# Designing a minibinder for an HTH arsR-type domain-containing protein

Target sequence: MQQKFKALSSKPRLKLIKKLLEKNEFTCVCELESTIQRDRSVIYRHFKKLERSDLIETRKQGKRVEGKIKHPNKMKKLLKIIEEV

Starting binder sequence: SSAEFDRLVDEAFEIADLASTILGVPPIKSEDRRERIEEIVDRLREVAEKIREANGEDDDDVFANLLELAANKIADKLAEEYGDQ

Modelled complex:
């Protein structure tokens, strides 16, 4: 289960985290949907997992859910290892 | 989150920063470099396990999974670097 989930979602999850790091502000799911080319329900599921791991803050503005990386500089260093190695 | 969890998060990012530094140096192969990188891989996996335990042993923990992915990437590169020469 863990290995399968990790393998299946590594690219979309990395793209999601990278986009949130690029914006470095609360970002609407609607903007992420077009960038990652995944439907909204998949993106919301990833938001919930990131929030549970304390990697992002979330907020609601009307019908929109927005997210922001909690530790942007530290997360950038970790992702650099994953992508460059 | 508890003070212990915050310390584990800080430790995890410190190990990732060390990995970035060592991997950023041109790869002059040596047994010393091999051992240092193997130590970093072990430390990443160890801190990921501790984070998972602190979060109720959730095998969907995103941060622990990212740390394990980084460790696996570094380990794969190390094996390729020293095994394919």

All structures and binding effects described here are computational predictions, with no experimental measurements behind them.

## Round 1: A16L and K73E

Problem: What happens when the starting binder takes A16L in helix 1 and K73E in helix 3?

Solution: The pair is predicted to be neutral, so the starting design remains the parent, the best design so far. Binder L16 rests on target L78, as alanine did. E73 gives up lysine's packing against target I82 and V85 for a salt bridge to target K4. Elsewhere, binder L66 replaces L67 against target L78, and binder N55 gains a backbone hydrogen bond to target R52. These gains and losses may cancel.

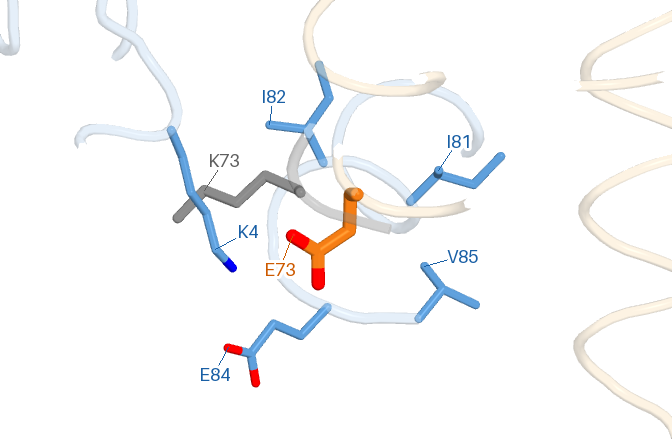
K73E near target K4, I82 and V85, with the old side chain gray, the new one orange and target residues blue. Throughout, dashed lines are the polar contacts of just the one model drawn; the description keeps to bonds found in a majority of the models.

## Round 2: F13Y and A16S

Problem: How does binder helix 1 respond to F13Y and A16S?

Solution: These changes are predicted to diminish binding sharply, and the variant has no reliable placement on the target. In the parent, F13 lies against target K74 and M75, and A16 against target L78. Each change adds a hydroxyl, which may be costly to bury on this largely nonpolar surface.

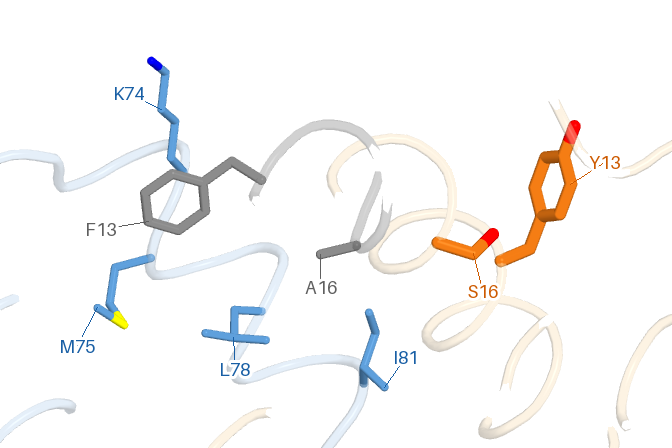
F13Y and A16S laid onto the parent's pose, near target K74, M75, L78 and I81.

## Round 3: D10Q and D17I

Problem: What follows from replacing two helix 1 aspartates through D10Q and D17I?

Solution: Binding is predicted to diminish, and the modelled arrangement is uncertain. Binder D10 has no stable target partner, but D17 forms a salt bridge with target K77. Isoleucine cannot pair with that charge, a plausible though unisolated cause.

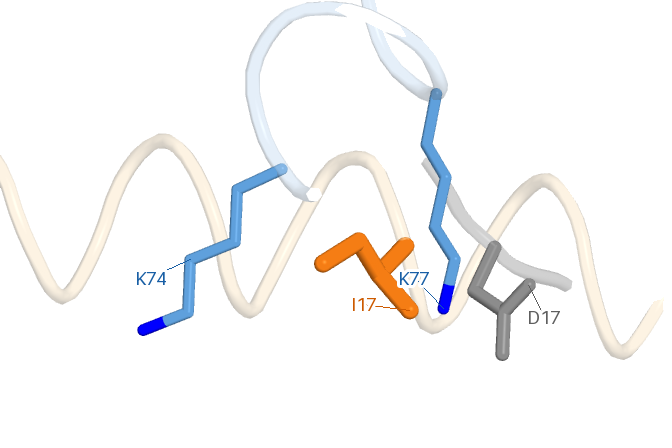
D17I beside target K74 and K77.

## Round 4: N72D and K73R

Problem: What do the neighboring changes N72D and K73R do in binder helix 3?

Solution: They are predicted to boost binding, and this variant becomes the parent. N72 has no lasting target contact, whereas D72 forms a salt bridge with target K4. R73 keeps lysine's packing against target I82, though not V85. Adding a charge pair while retaining a long side chain over I82 may explain the gain, but neither change is tested alone.

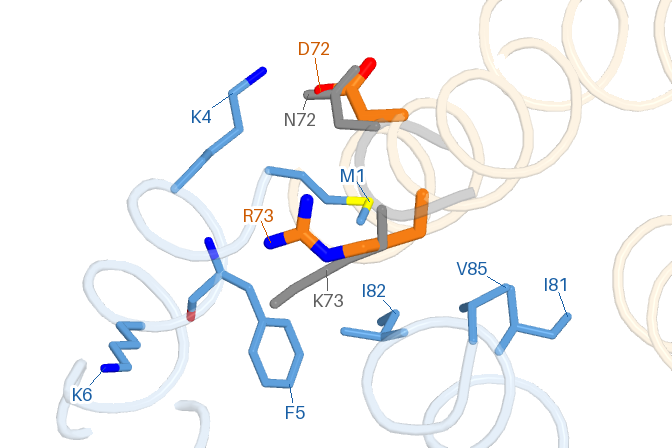
N72D and K73R near target K4, I82 and V85.

## Round 5: D6R and A16V

Problem: How does the new parent fare with D6R and A16V in helix 1?

Solution: The combination is predicted to be strongly deleterious and yields no trustworthy complex. Binder D6 sits near the like charge of target D54, so arginine looks complementary on paper. A16 only grazes target L78 and I81, and branched valine is less suited to a helix than alanine. The contacts do not settle the cause.

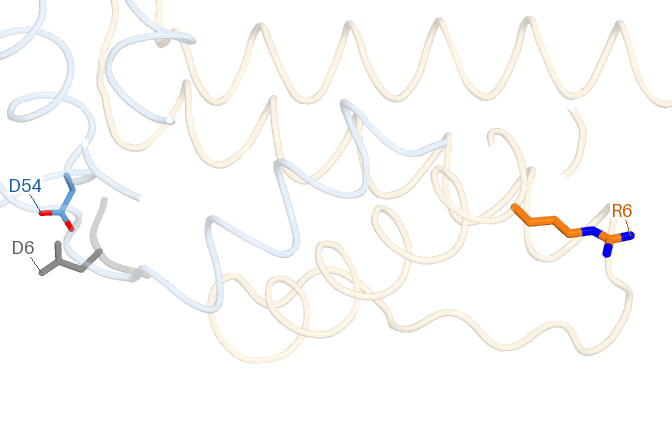
D6R laid onto the parent's pose, beside target D54.

## Round 6: V9L and D17E

Problem: What comes of lengthening two helix 1 side chains with V9L and D17E?

Solution: The changes are predicted to diminish binding. Binder L9 presses against target D54, which valine only brushes, and E17 keeps the salt bridge to target K77 while adding packing. More contact evidently need not help. Placing leucine against a charged aspartate may be unfavorable.

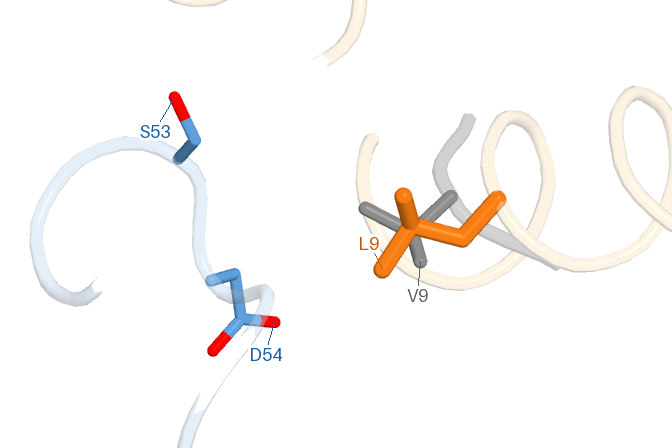
V9L near target S53 and D54.

## Round 7: V62H and L69Y

Problem: What is the effect of putting rings into binder helix 3 with V62H and L69Y?

Solution: A large loss of binding is predicted, and the variant cannot be placed with confidence. In the parent, V62 nestles among target R13, K49, L50 and L55, while L69 meets target L8 and I82. Both sites probably suit aliphatic side chains better than bulkier rings bearing polar atoms.

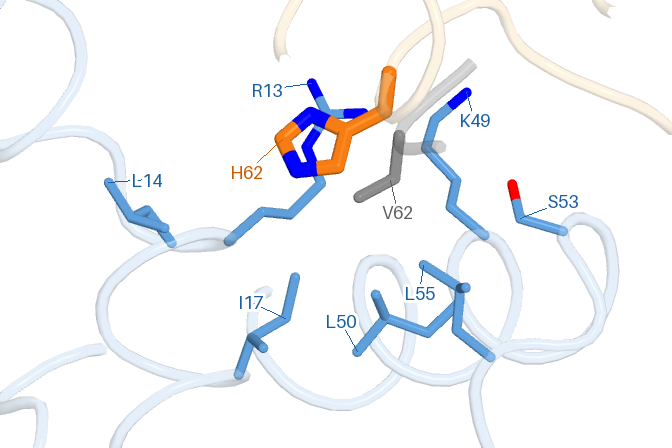
V62H laid onto the parent's pose, among target R13, K49, L50 and L55.

## Round 8: D58N and R73N

Problem: What if the binder takes D58N in the loop before helix 3 and R73N within that helix?

Solution: This pair is predicted to be deleterious. D58 forms salt bridges with target K49 and R52, but uncharged N58 holds no persistent contact. N73 exchanges arginine's packing on target I82 for a hydrogen bond to that residue's backbone and contact with target V85. The exchange may not make up for the lost charge pairing.

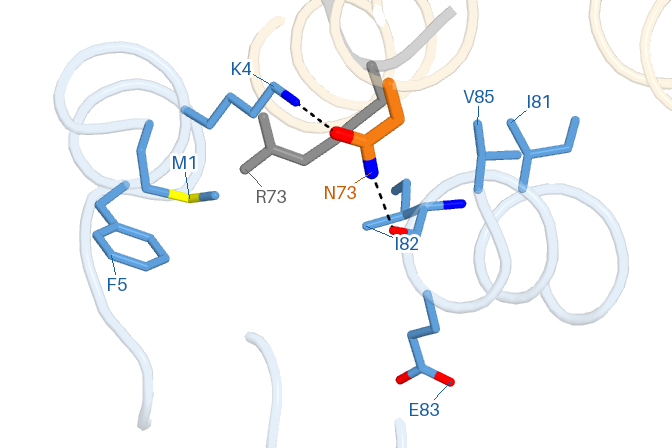
R73N near target I82 and V85.

## Round 9: F13W and N55L

Problem: How do F13W in binder helix 1 and N55L in helix 2 affect the design?

Solution: Together they are predicted to boost binding greatly, and both pass into the new parent. W13 retains phenylalanine's contacts with target H71, K74 and M75 and also reaches target L55 and L78. The larger ring seems to fill this hydrophobic patch more completely.

Binder L55 makes a backbone hydrogen bond with target R52, where asparagine only skims R52 and S53. Binder F63 gains one with target S53, while binder L67 leaves target L78. Either change could contribute to the improvement.

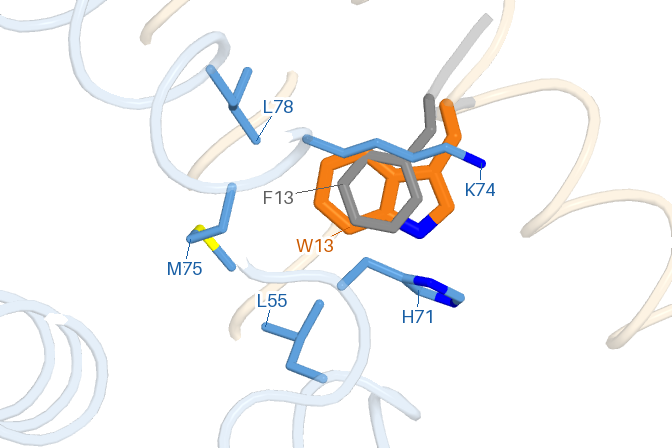
F13W among target L55, H71, K74, M75 and L78.

## Round 10: W13F and T21E

Problem: What happens when W13F is combined with T21E in binder helix 1?

Solution: Predicted binding diminishes steeply, with no dependable bound arrangement. Binder T21 has no regular target partner to lose, whereas W13 spans the patch from target L55 to L78. The smaller ring is the likelier cause, although the added charge could also matter.

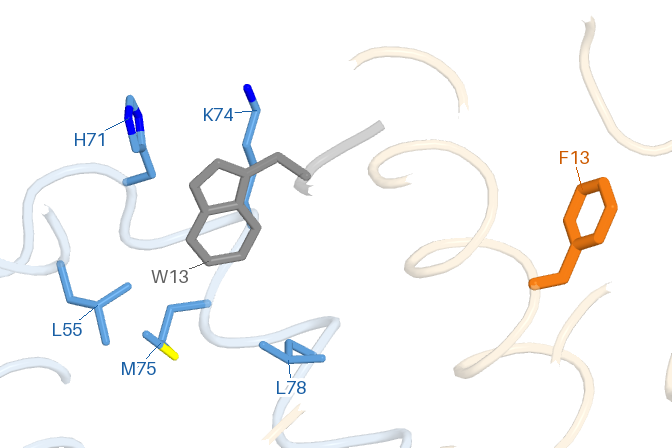
W13F laid onto the parent's pose, near target L55, H71, K74, M75 and L78.

## Round 11: W13F and S20V

Problem: How does W13F fare alongside S20V, also in helix 1?

Solution: The variant is predicted to be highly deleterious. Binder F13 no longer reaches target L78. V20 keeps serine's contact with target K77 and adds I81, while binder L67 and A70 pick up target L78 and I81, respectively. However, binder L23 loses target I81, and binder V62 loses target K49 and its backbone hydrogen bond to target S53. The interface appears to shift unfavorably.

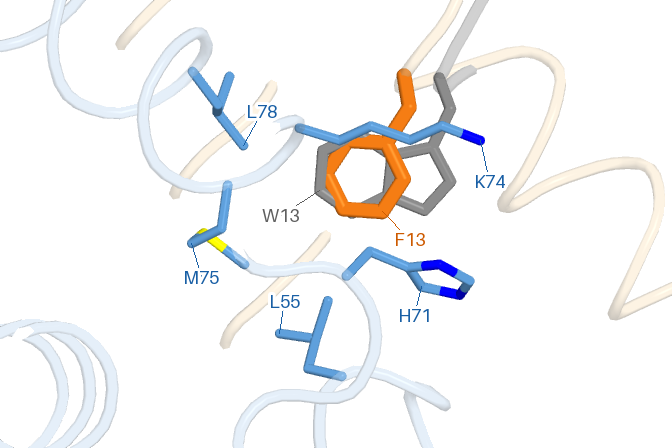
W13F with target L55, H71, K74, M75 and L78.

## Round 12: W13F and D17E

Problem: What results from pairing W13F with D17E, one helical turn away?

Solution: These changes are predicted to diminish binding substantially. Binder E17 preserves the salt bridge to target K77, but F13 loses target L55 and L78. Binder S20 and L23 disengage, and V62 loses its hydrogen bond to target S53. New contacts from binder L67 to target L78 and binder R73 to the target V85 backbone apparently cannot compensate.

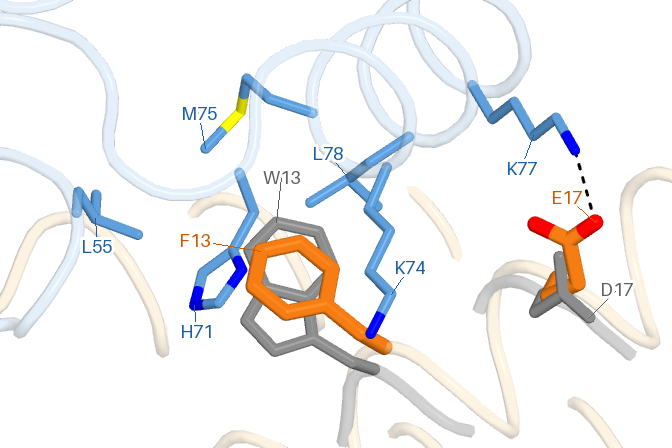
W13F and D17E near target L55, M75, K77 and L78.

## Round 13: F5Y and V9I

Problem: What do F5Y and V9I do near the start of binder helix 1?

Solution: They are predicted to be deleterious. Y5 trades phenylalanine's packing against target S53 and D54 for a hydrogen bond to the backbone of target R52. I9, like valine, makes only glancing contact, and binder K77 loses target V85. The new hydrogen bond may be worth less than the lost packing.

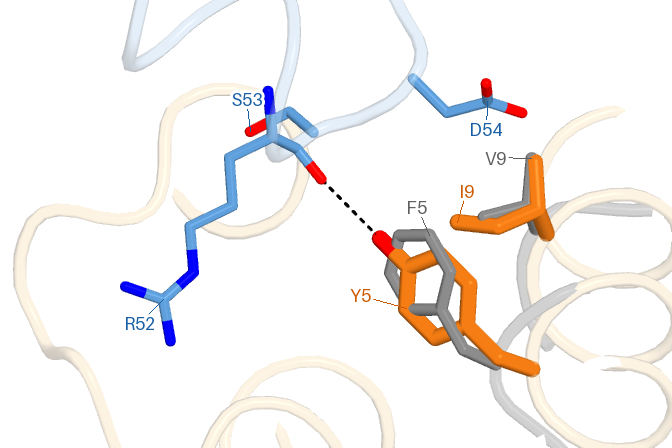
F5Y and V9I near target R52, S53 and D54.

## Round 14: D61E and K77L

Problem: How does the binder respond to D61E in the loop and K77L in helix 3?

Solution: The pair is predicted to diminish binding severely, leaving the complex poorly defined. In the parent, D61 hydrogen-bonds to target S53, and binder K77 lies against target V85. Glutamate's extra length may spoil that bond, while leucine removes a charge and shortens the reach toward V85.

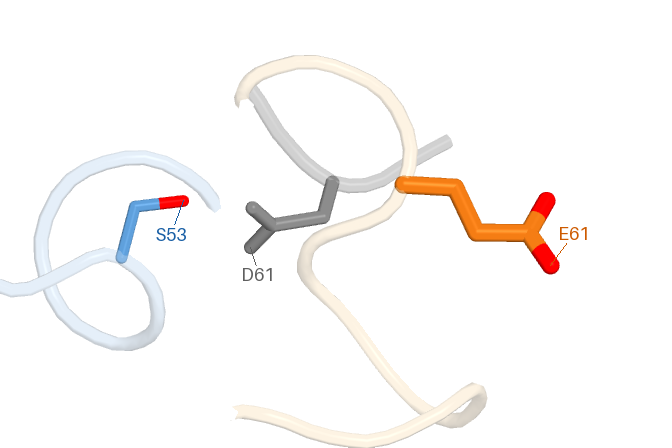
D61E laid onto the parent's pose, beside target S53.

## Round 15: D58L and F63W

Problem: What follows from D58L in the binder's loop and F63W in helix 3?

Solution: A strongly deleterious effect is predicted, and no convincing binding geometry emerges. Leucine cannot keep the salt bridge from D58 to target R52, echoing the loss of charge in round 8. Binder F63 already fits against target L55 and L78, which W13 also contacts, so another tryptophan may crowd the site.

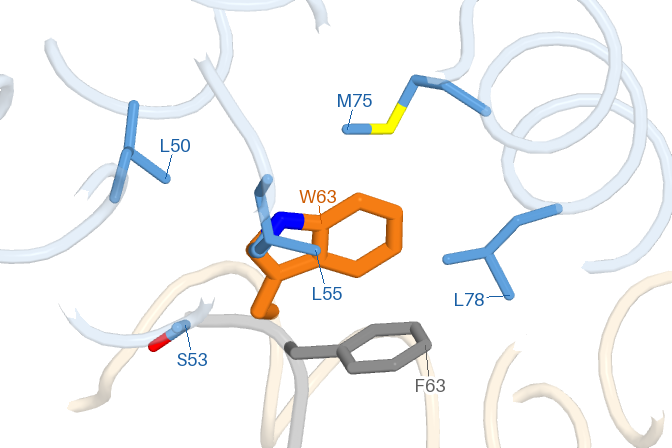
F63W among target L50, S53, L55, M75 and L78.

## Round 16: F5W and S20P

Problem: What is the effect of F5W and S20P on binder helix 1?

Solution: Binding is predicted to diminish greatly. W5 keeps target S53 but loses D54. P20 adds target I81 to serine's contact with target K77, yet proline tends to distort a helix. Binder L69 and A70 gain contacts, but V62 loses target K49, and both V62 and F63 lose their backbone hydrogen bonds to target S53. This suggests a disturbance well beyond the changed positions.

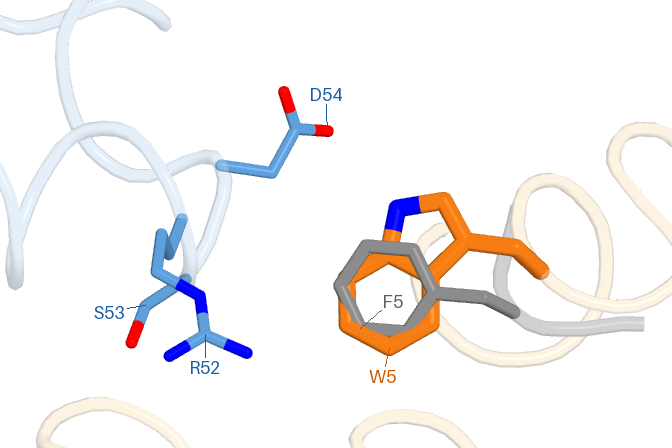
F5W near target R52, S53 and D54.

## Round 17: A19M and K77R

Problem: What happens with A19M in binder helix 1 and K77R in helix 3?

Solution: The combination is predicted to be very deleterious, and its position on the target is unresolved. In the parent, A19 lightly brushes target I81, and binder K77 rests against target V85. Both replacements are larger and might disturb the fit, but the contacts offer no clear explanation.

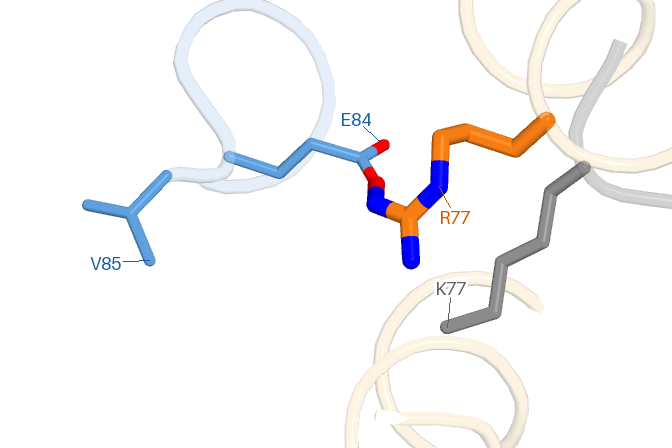
K77R beside target E84 and V85.

## Round 18: W13F and I74V

Problem: How does the binder fare with W13F in helix 1 and I74V in helix 3?

Solution: The two changes are predicted to diminish binding considerably. F13 loses target L55 and L78, and the shorter V74 scarcely reaches target I81. Binder L67 regains target L78, but S20, L23 and V62 each lose packing. Every variant containing W13F fares much worse whatever its partner, which points to tryptophan's importance without isolating it.

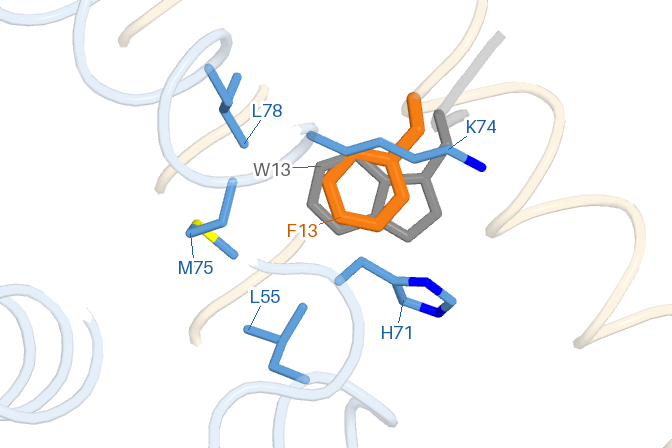
W13F beside target L55, H71, K74, M75 and L78.

## The resulting design

The best design is the round 9 variant, carrying F13W, N55L, N72D and K73R. It is predicted to bind far better than the starting design, with a confidently modelled interface, although the D72 salt bridge from round 4 is not among its final contacts.

Final binder sequence: SSAEFDRLVDEAWEIADLASTILGVPPIKSEDRRERIEEIVDRLREVAEKIREALGEDDDDVFANLLELAADRIADKLAEEYGDQ

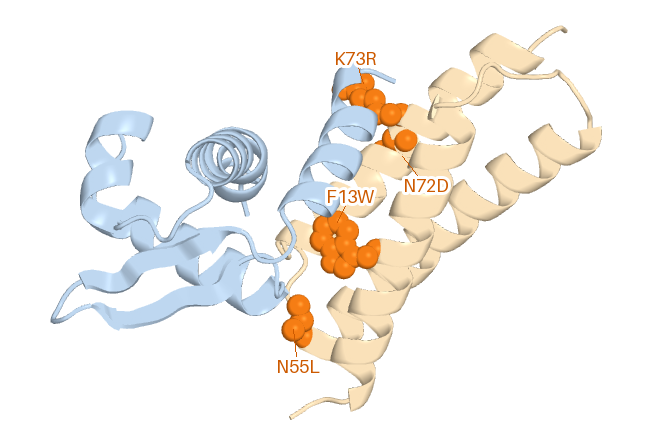
The final complex, with the target pale blue, the binder pale orange and side chains that differ from the start as orange spheres.

## What this target wants from a binder

The predictions favor a hydrophobic center over target L55, M75 and L78, covered by tryptophan at binder position 13, phenylalanine at 63 and leucine at 66. Compact binder V62 fits beside target L50 and L55. Binder L23, L69 and I74 supply aliphatic packing for target I81 and I82, while the long side chains of binder R73 and K77 reach target V85.

Around this center, the predictions favor aspartates: binder D17 for target K77, D58 for target R52, D60 for target R13 and K49, and D61 for a hydrogen bond to target S53. Binder F5 lies against target S53 and D54, and binder L55, V62 and F63 make backbone hydrogen bonds with target R52 and S53.

Because changes come in pairs, individual lessons remain inferences. The predictions argue against shrinking W13, enlarging V62 or F63, removing the charge at binder positions 17 or 58, adding hydroxyls to the hydrophobic center and placing proline within helix 1.